Researcher: The target is a bacterial RelE/StbE family addiction module toxin: MIKSFADSETEKIWKGYKSSKLPPEIHKRAFAKLLIINSAEKEDDLRIPPGNKFEHLLGDLKDYYSIRINNQWRIQFKFLNNEAYEVQIVDYH

The starting nanobody, numbered sequentially along its chain, is: DVQLVESGGGLVQPGGSLRLSCAASGDFDPSFGMGWYRQAPGKQRELVATIYPWDVTIYADSVKGRFTISRDNAKNTVYLQMNSLRPEDTAVYYCNAGLNPKSRSGNDYWGQGTLVTVSS

Modeller: All structures and binding outcomes here are computed, not measured.

Researcher: What do Y52F and D55N do in the binder's CDR2?

Modeller: Predicted binding is essentially unchanged, so the starting design remains the parent sequence. Phe52 lies against the target's Phe31 and Leu35 as tyrosine did, suggesting the hydroxyl is dispensable. Residue 55 only grazes target Lys28, charged or not.

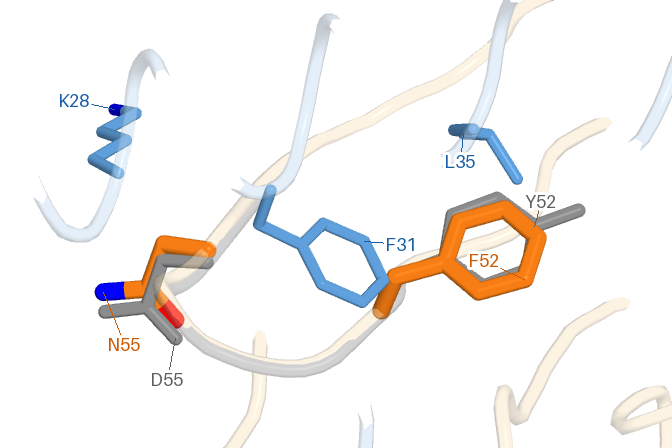
Y52F and D55N with target Lys28, Phe31 and Leu35, showing old side chains in gray, new ones in orange and target residues in blue. Throughout, dashed lines are the polar contacts of just the one model drawn; the description keeps to bonds found in a majority of the models.

Researcher: What about P53F with W54L?

Modeller: The design ranks far lower, with no reliable placement on the target. Binder Pro53 touched target Gly16 and Phe31. Trp54 hydrogen-bonded to the target's Ile13 backbone and lay against Gly16, Tyr17, Lys18, His27, Lys28 and Phe31. Leucine lacks the indole's breadth and its hydrogen-bond donor, a likely cause, though Phe53 may contribute.

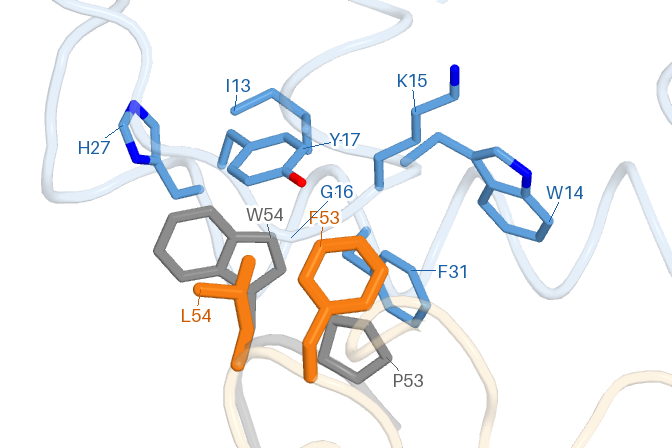
W54L and P53F laid onto the earlier pose, with target Ile13, Gly16, Tyr17 and Phe31.

Researcher: And S31D in CDR1, with D55E?

Modeller: The modelled interaction gets weaker. The pose shifts, yet Asp31 meets target Lys15 as serine did, and Glu55 still only brushes target Lys28. Neither acid forms a salt bridge with its lysine, and the contacts don't explain the decline.

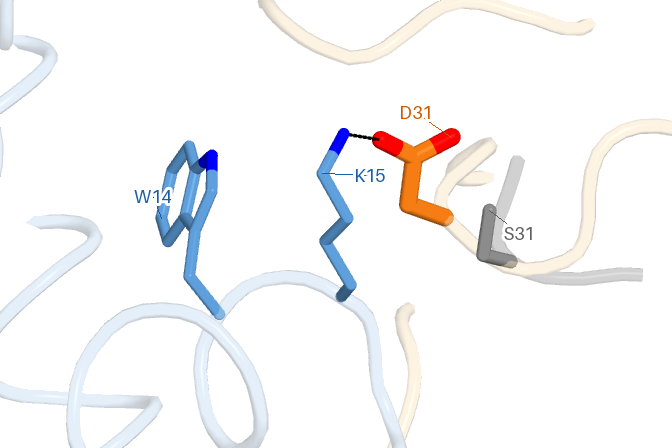
S31D with target Trp14 and Lys15.

Researcher: How does S31P fare with P101S in CDR3?

Modeller: The modelled interface improves, making this the parent sequence. In a shifted pose, binder residue 31 leaves target Lys15 for Trp14 and Phe31, aromatic partners that plausibly suit proline's nonpolar ring. Binder residue 101 loses a faint touch on target Asn38, and Pro53 leaves target Gly16. Either change could be responsible.

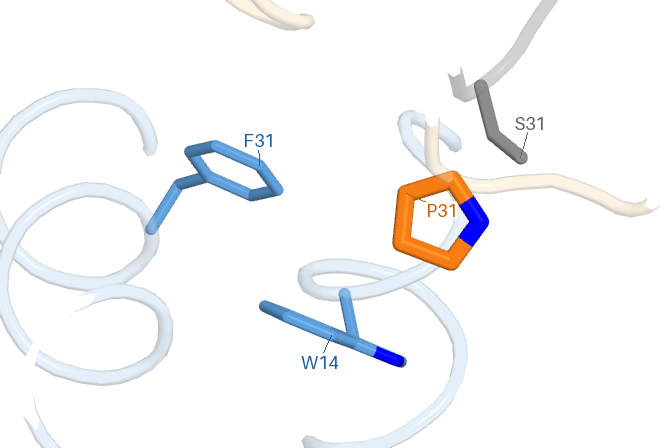
S31P with target Trp14 and Phe31, the old binder laid onto the new pose.

Researcher: What happens with F32W and K102R?

Modeller: The design ranks about level and is not kept. Binder Phe32 had no steady contact, whereas Trp32 hydrogen-bonds to the target's Trp14 backbone and rests against Trp14 and Phe31. Arg102 skims target Met1 and Asn38. As the pose shifts, binder Pro53 regains target Gly16 but Pro31 loses Trp14, perhaps offsetting the gains.

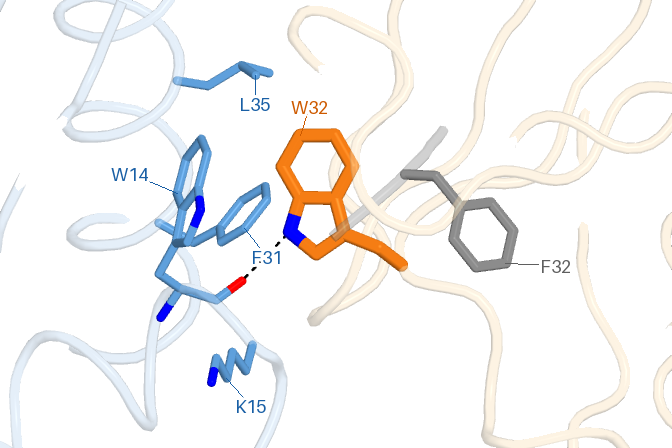
F32W with target Trp14, Lys15, Phe31 and Leu35.

Researcher: What about T57I and L99A?

Modeller: Predicted binding holds steady, and the parent sequence stays. Neither binder position touches the target consistently, before or after.

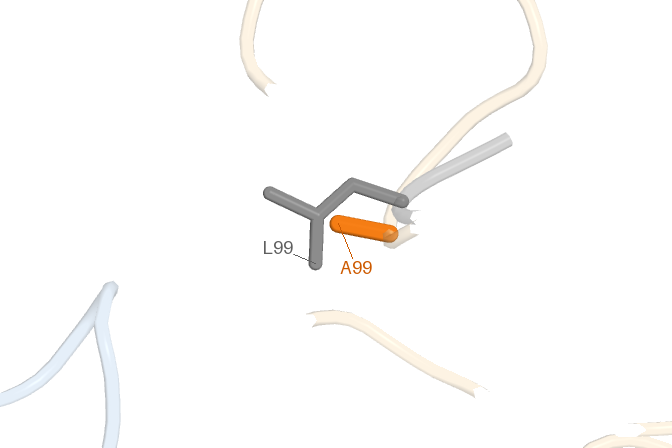
L99A, the old binder laid onto the new pose, with no target residue close enough to draw.

Researcher: And P31Y with Y52R?

Modeller: This is a much poorer predicted binder, without a dependable pose. Binder Pro31 lay against target Trp14 and Phe31, and Tyr52 against Phe31 and Leu35. A bulky tyrosine may crowd the first spot, or a charged arginine may suit the second, hydrophobic one badly.

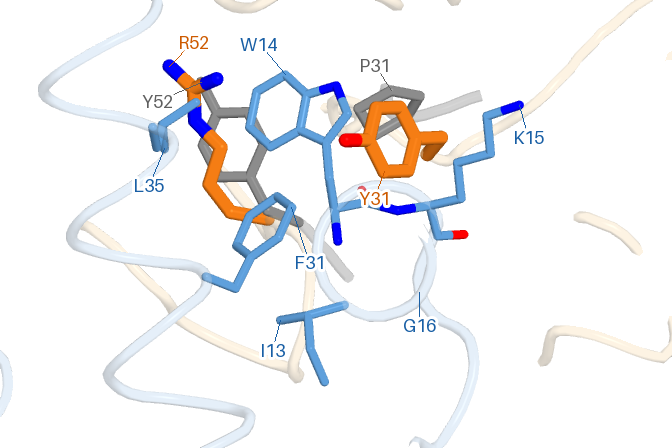
P31Y and Y52R laid onto the earlier pose, with target Trp14, Phe31 and Leu35.

Researcher: What comes of P30L and P53L?

Modeller: The ranking hardly moves, so neither is kept. Leu53 adds target Lys15 to proline's contact with Phe31, while binder residue 30 loses its light touch on Lys15. The pose shifts, bringing binder Phe32 onto target Trp14, Phe31 and Leu35 and taking Pro31 off Trp14. Added contacts need not mean stronger predicted binding.

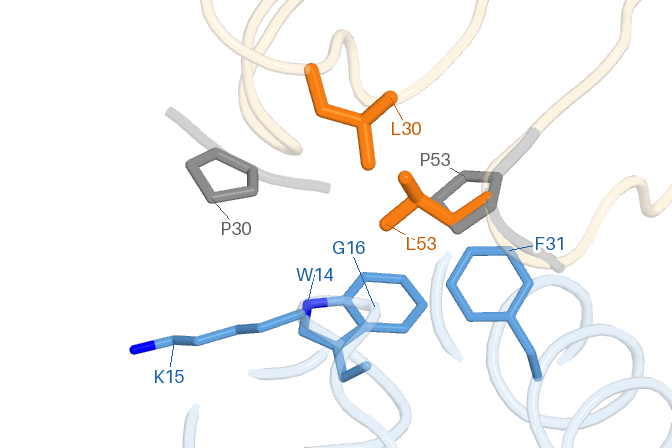
P53L and P30L with target Trp14, Lys15, Gly16 and Phe31.

Researcher: How about W54I with R104W?

Modeller: The modelled interface deteriorates sharply, and no pose is trustworthy. Replacing binder Arg104 removes a positive charge near target Lys15, but isoleucine cannot reproduce Trp54's hydrogen bond to target Ile13 or its broad coverage. I suspect position 54, though the changes aren't separated.

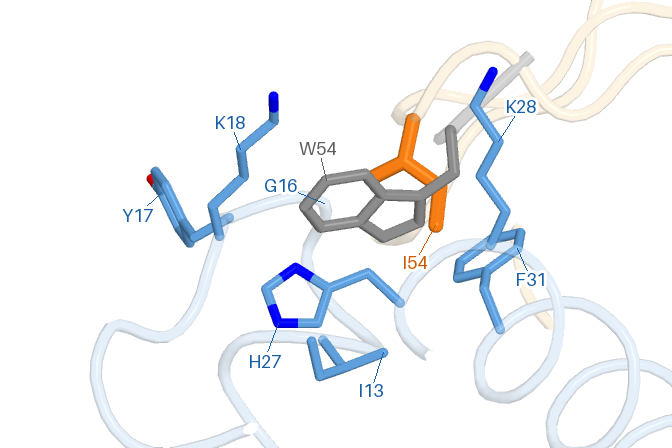
W54I with target Ile13, Gly16, Tyr17, Lys18, His27, Lys28 and Phe31.

Researcher: And S103G with R104Y?

Modeller: Predicted binding is about the same, and the parent sequence stands. Tyr104 reaches target Met1 and Lys3, without the like charge near Lys15. Gly103 grazes target Trp14 and Asn38 instead of Met1. Binder Pro53 gains target Gly16 while Pro31 loses Trp14. Position 104 can evidently take an aromatic ring, which adds to my suspicion of W54I.

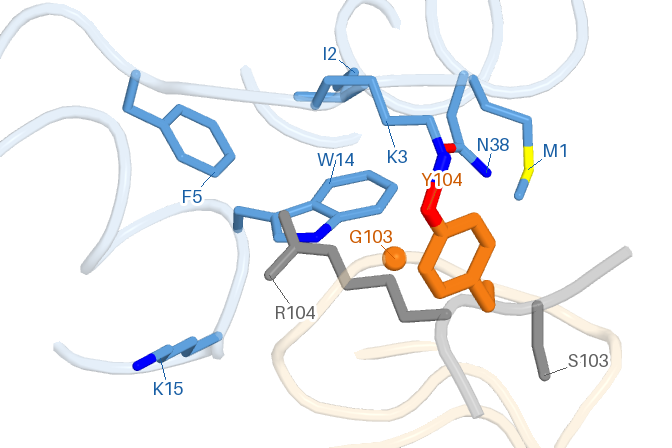
R104Y and S103G with target Met1, Lys3, Trp14, Lys15 and Asn38.

Researcher: What do G33S and G106A do?

Modeller: The design ranks level and is set aside. Neither position holds a target contact, before or after. The pose shifts, with binder Phe32 gaining target Trp14 and Phe31 as Pro31 loses Trp14, apparently an even trade.

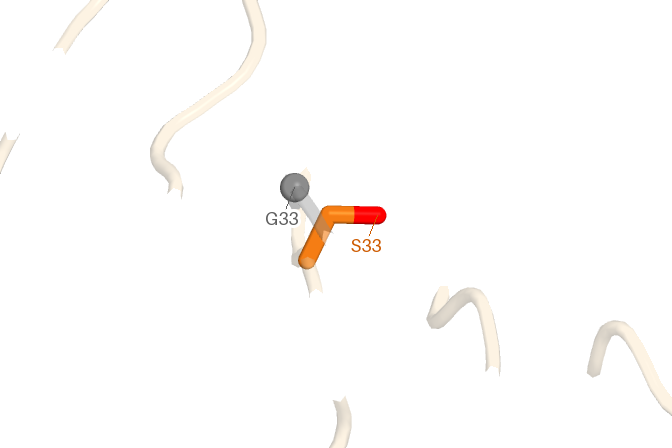
G33S, with no target residue close enough to draw.

Researcher: What about K102R with R104G?

Modeller: The modelled interaction is no stronger or weaker, so the parent sequence stays. Arg102 forms a salt bridge with target Glu41, where lysine only brushed Met1, and Gly104 removes the charge near target Lys15. Both look favorable, but exposed charges are screened by water, which may explain the flat result.

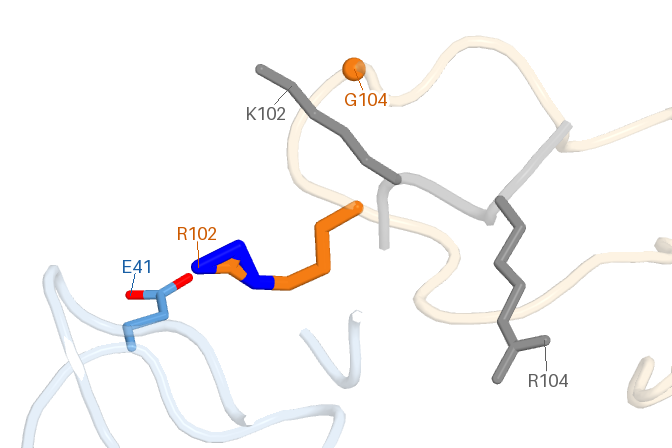
R104G and K102R with target Glu41, the old binder laid onto the new pose.

Researcher: And D29P, P53I and R104G together?

Modeller: Predicted binding is stronger, and this becomes the parent sequence. Ile53 touches target Lys15 as well as Phe31. The pose shifts, setting binder Phe32 against target Trp14, Phe31 and Leu35, while Pro31 leaves Trp14. Gly104 drops the like charge, and residue 29 still has no steady contact. Leu53 gave similar contacts without a gain, and R104G brought none alongside K102R, so I can't credit any single change.

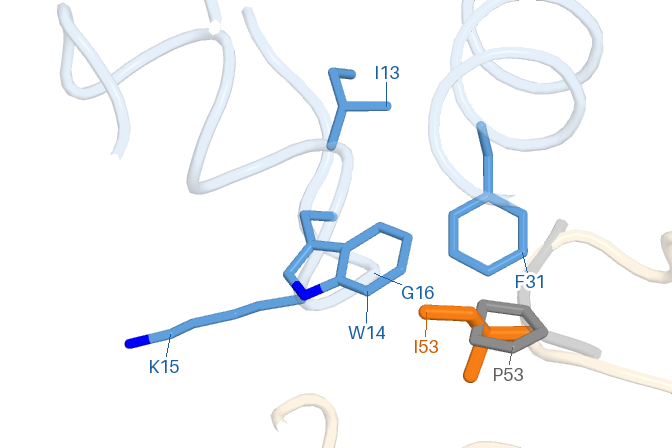
P53I with target Trp14, Lys15, Gly16 and Phe31.

Researcher: How do F32R and V56T fare?

Modeller: The design ranks much lower and has no credible pose. Binder Phe32 covered target Trp14, Phe31 and Leu35, and Val56 lay against target Lys28, Phe31 and Ala32. Both changes put polar groups on a largely hydrophobic surface, so either could be costly.

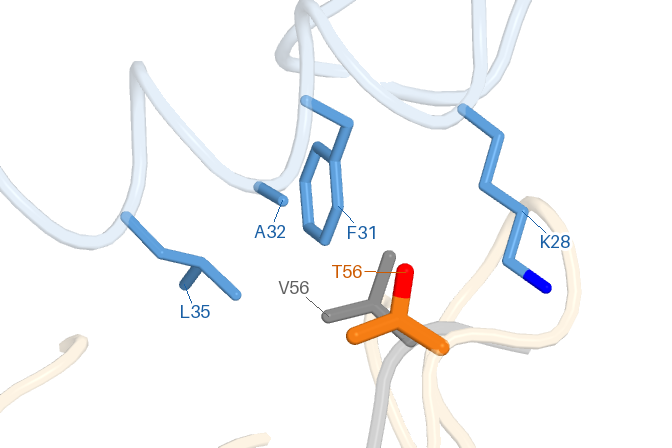
V56T with target Lys28, Phe31, Ala32 and Leu35.

Researcher: What about F32W with G98I?

Modeller: It is a better predicted binder and becomes the parent sequence. Trp32 keeps target Trp14 and Phe31, gives up Leu35, and adds a hydrogen bond to the Trp14 backbone, which phenylalanine's ring cannot donate. Residue 98 has no steady contact either way, but isoleucine might restrain CDR3. Since F32W brought no gain earlier with K102R, the benefit may depend on Ile98 or the altered parent sequence.

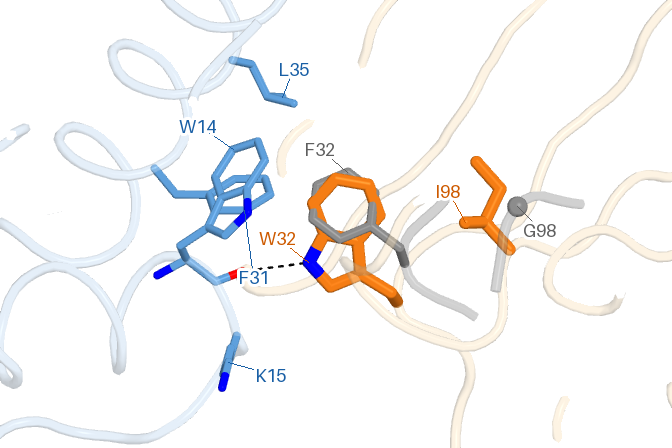
F32W and G98I with target Trp14, Lys15, Phe31 and Leu35.

Researcher: And W54T, V56I and S101Y?

Modeller: Predicted binding is far weaker. Thr54 and Ile56 retain only target Phe31, the hydrogen bond to Ile13 disappears, and binder Ile53 loses target Lys15, Gly16 and Phe31. Tyr101 keeps serine's contact with target Trp14, adds Lys15 and hydrogen-bonds to Glu11, but that does not compensate. Losing Trp54 again seems the likeliest cause.

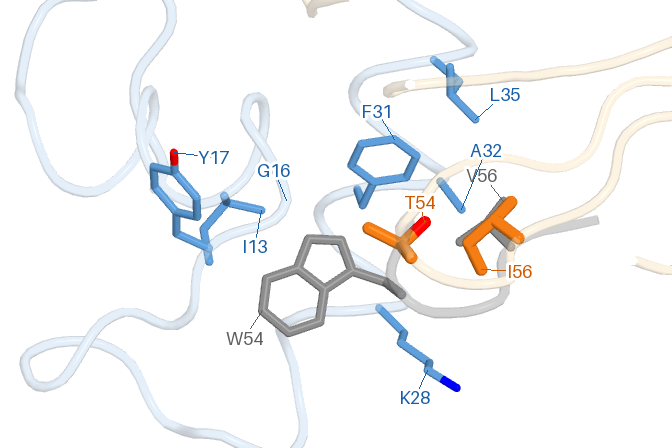
W54T and V56I with target Ile13, Gly16, Tyr17, Lys28, Phe31 and Ala32.

Researcher: What happens with Y52F, D55F and S101E?

Modeller: The modelled interface is about as good as before, and the parent sequence stays. Phe52 preserves the contacts with target Phe31 and Leu35, and Phe55, like aspartate, scarcely reaches Lys28. Glu101 touches target Lys15 as well as Trp14, without a salt bridge.

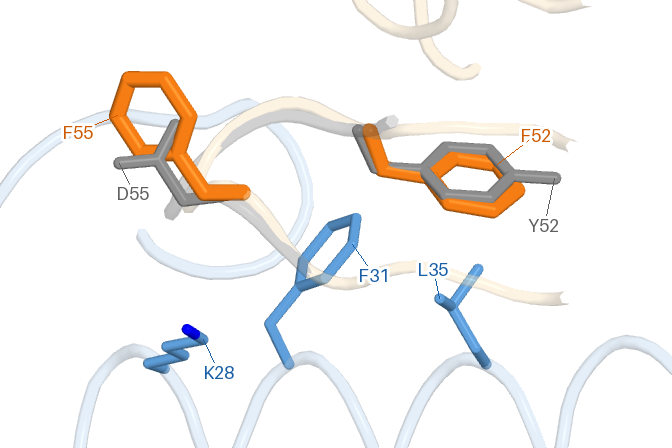
Y52F and D55F with target Lys28, Phe31 and Leu35.

Researcher: And T57I with D108E?

Modeller: The ranking is practically unchanged, so neither is kept. Both positions lack steady target contacts with either side chain.

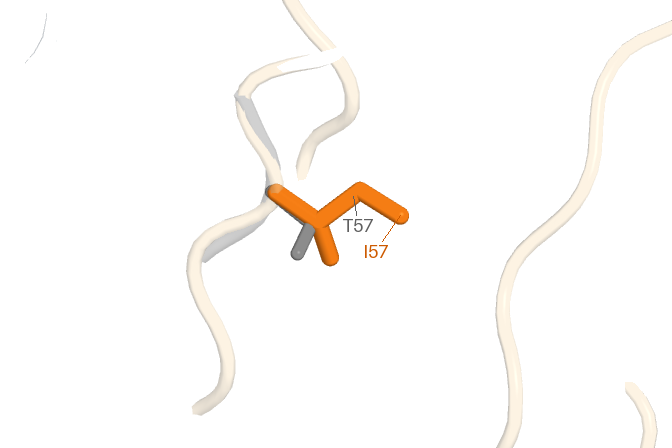
T57I, with no target residue close enough to draw.

Researcher: Which design is best overall?

Modeller: The one carrying D29P, S31P, F32W, P53I, G98I, P101S and R104G. It ranks far higher than the start, with a moderately confident predicted interface.

Its sequence is: DVQLVESGGGLVQPGGSLRLSCAASGDFPPPWGMGWYRQAPGKQRELVATIYIWDVTIYADSVKGRFTISRDNAKNTVYLQMNSLRPEDTAVYYCNAILNSKSGSGNDYWGQGTLVTVSS

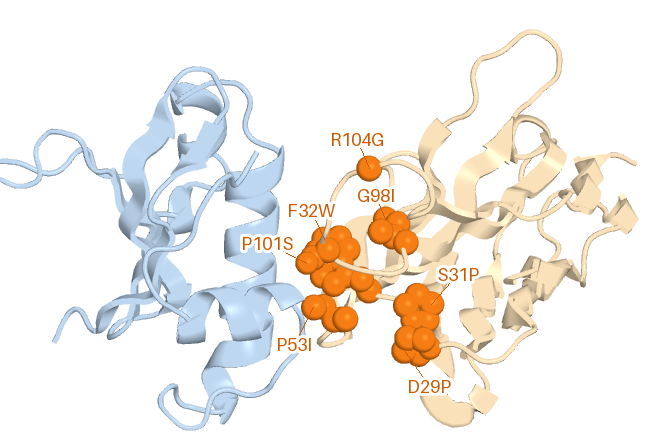
The final complex, with the target pale blue, the binder pale orange and side chains that differ from the start as orange spheres.

Researcher: What does this target want from a binder?

Modeller: The predictions favor nonpolar coverage of target Phe31 and its neighbors, with hydrogen bonds to nearby backbone. Binder Trp54 appears central, bonding to target Ile13 and reaching across to Lys28 and Phe31. Binder Trp32 bonds to target Trp14 and also touches Phe31. Around them, the favored binder has tyrosine or phenylalanine at 52 against target Phe31 and Leu35, isoleucine at 53 against Lys15, Gly16 and Phe31, and valine at 56 against Lys28, Phe31 and Ala32. Binder position 101 borders target Trp14 and accepts serine or glutamate.

The predictions argue against replacing Trp54, putting arginine at binder 32 or 52, or making 56 polar, although those changes always came with others. They show little reward for chasing peripheral charge pairs or varying binder positions 55 and 57.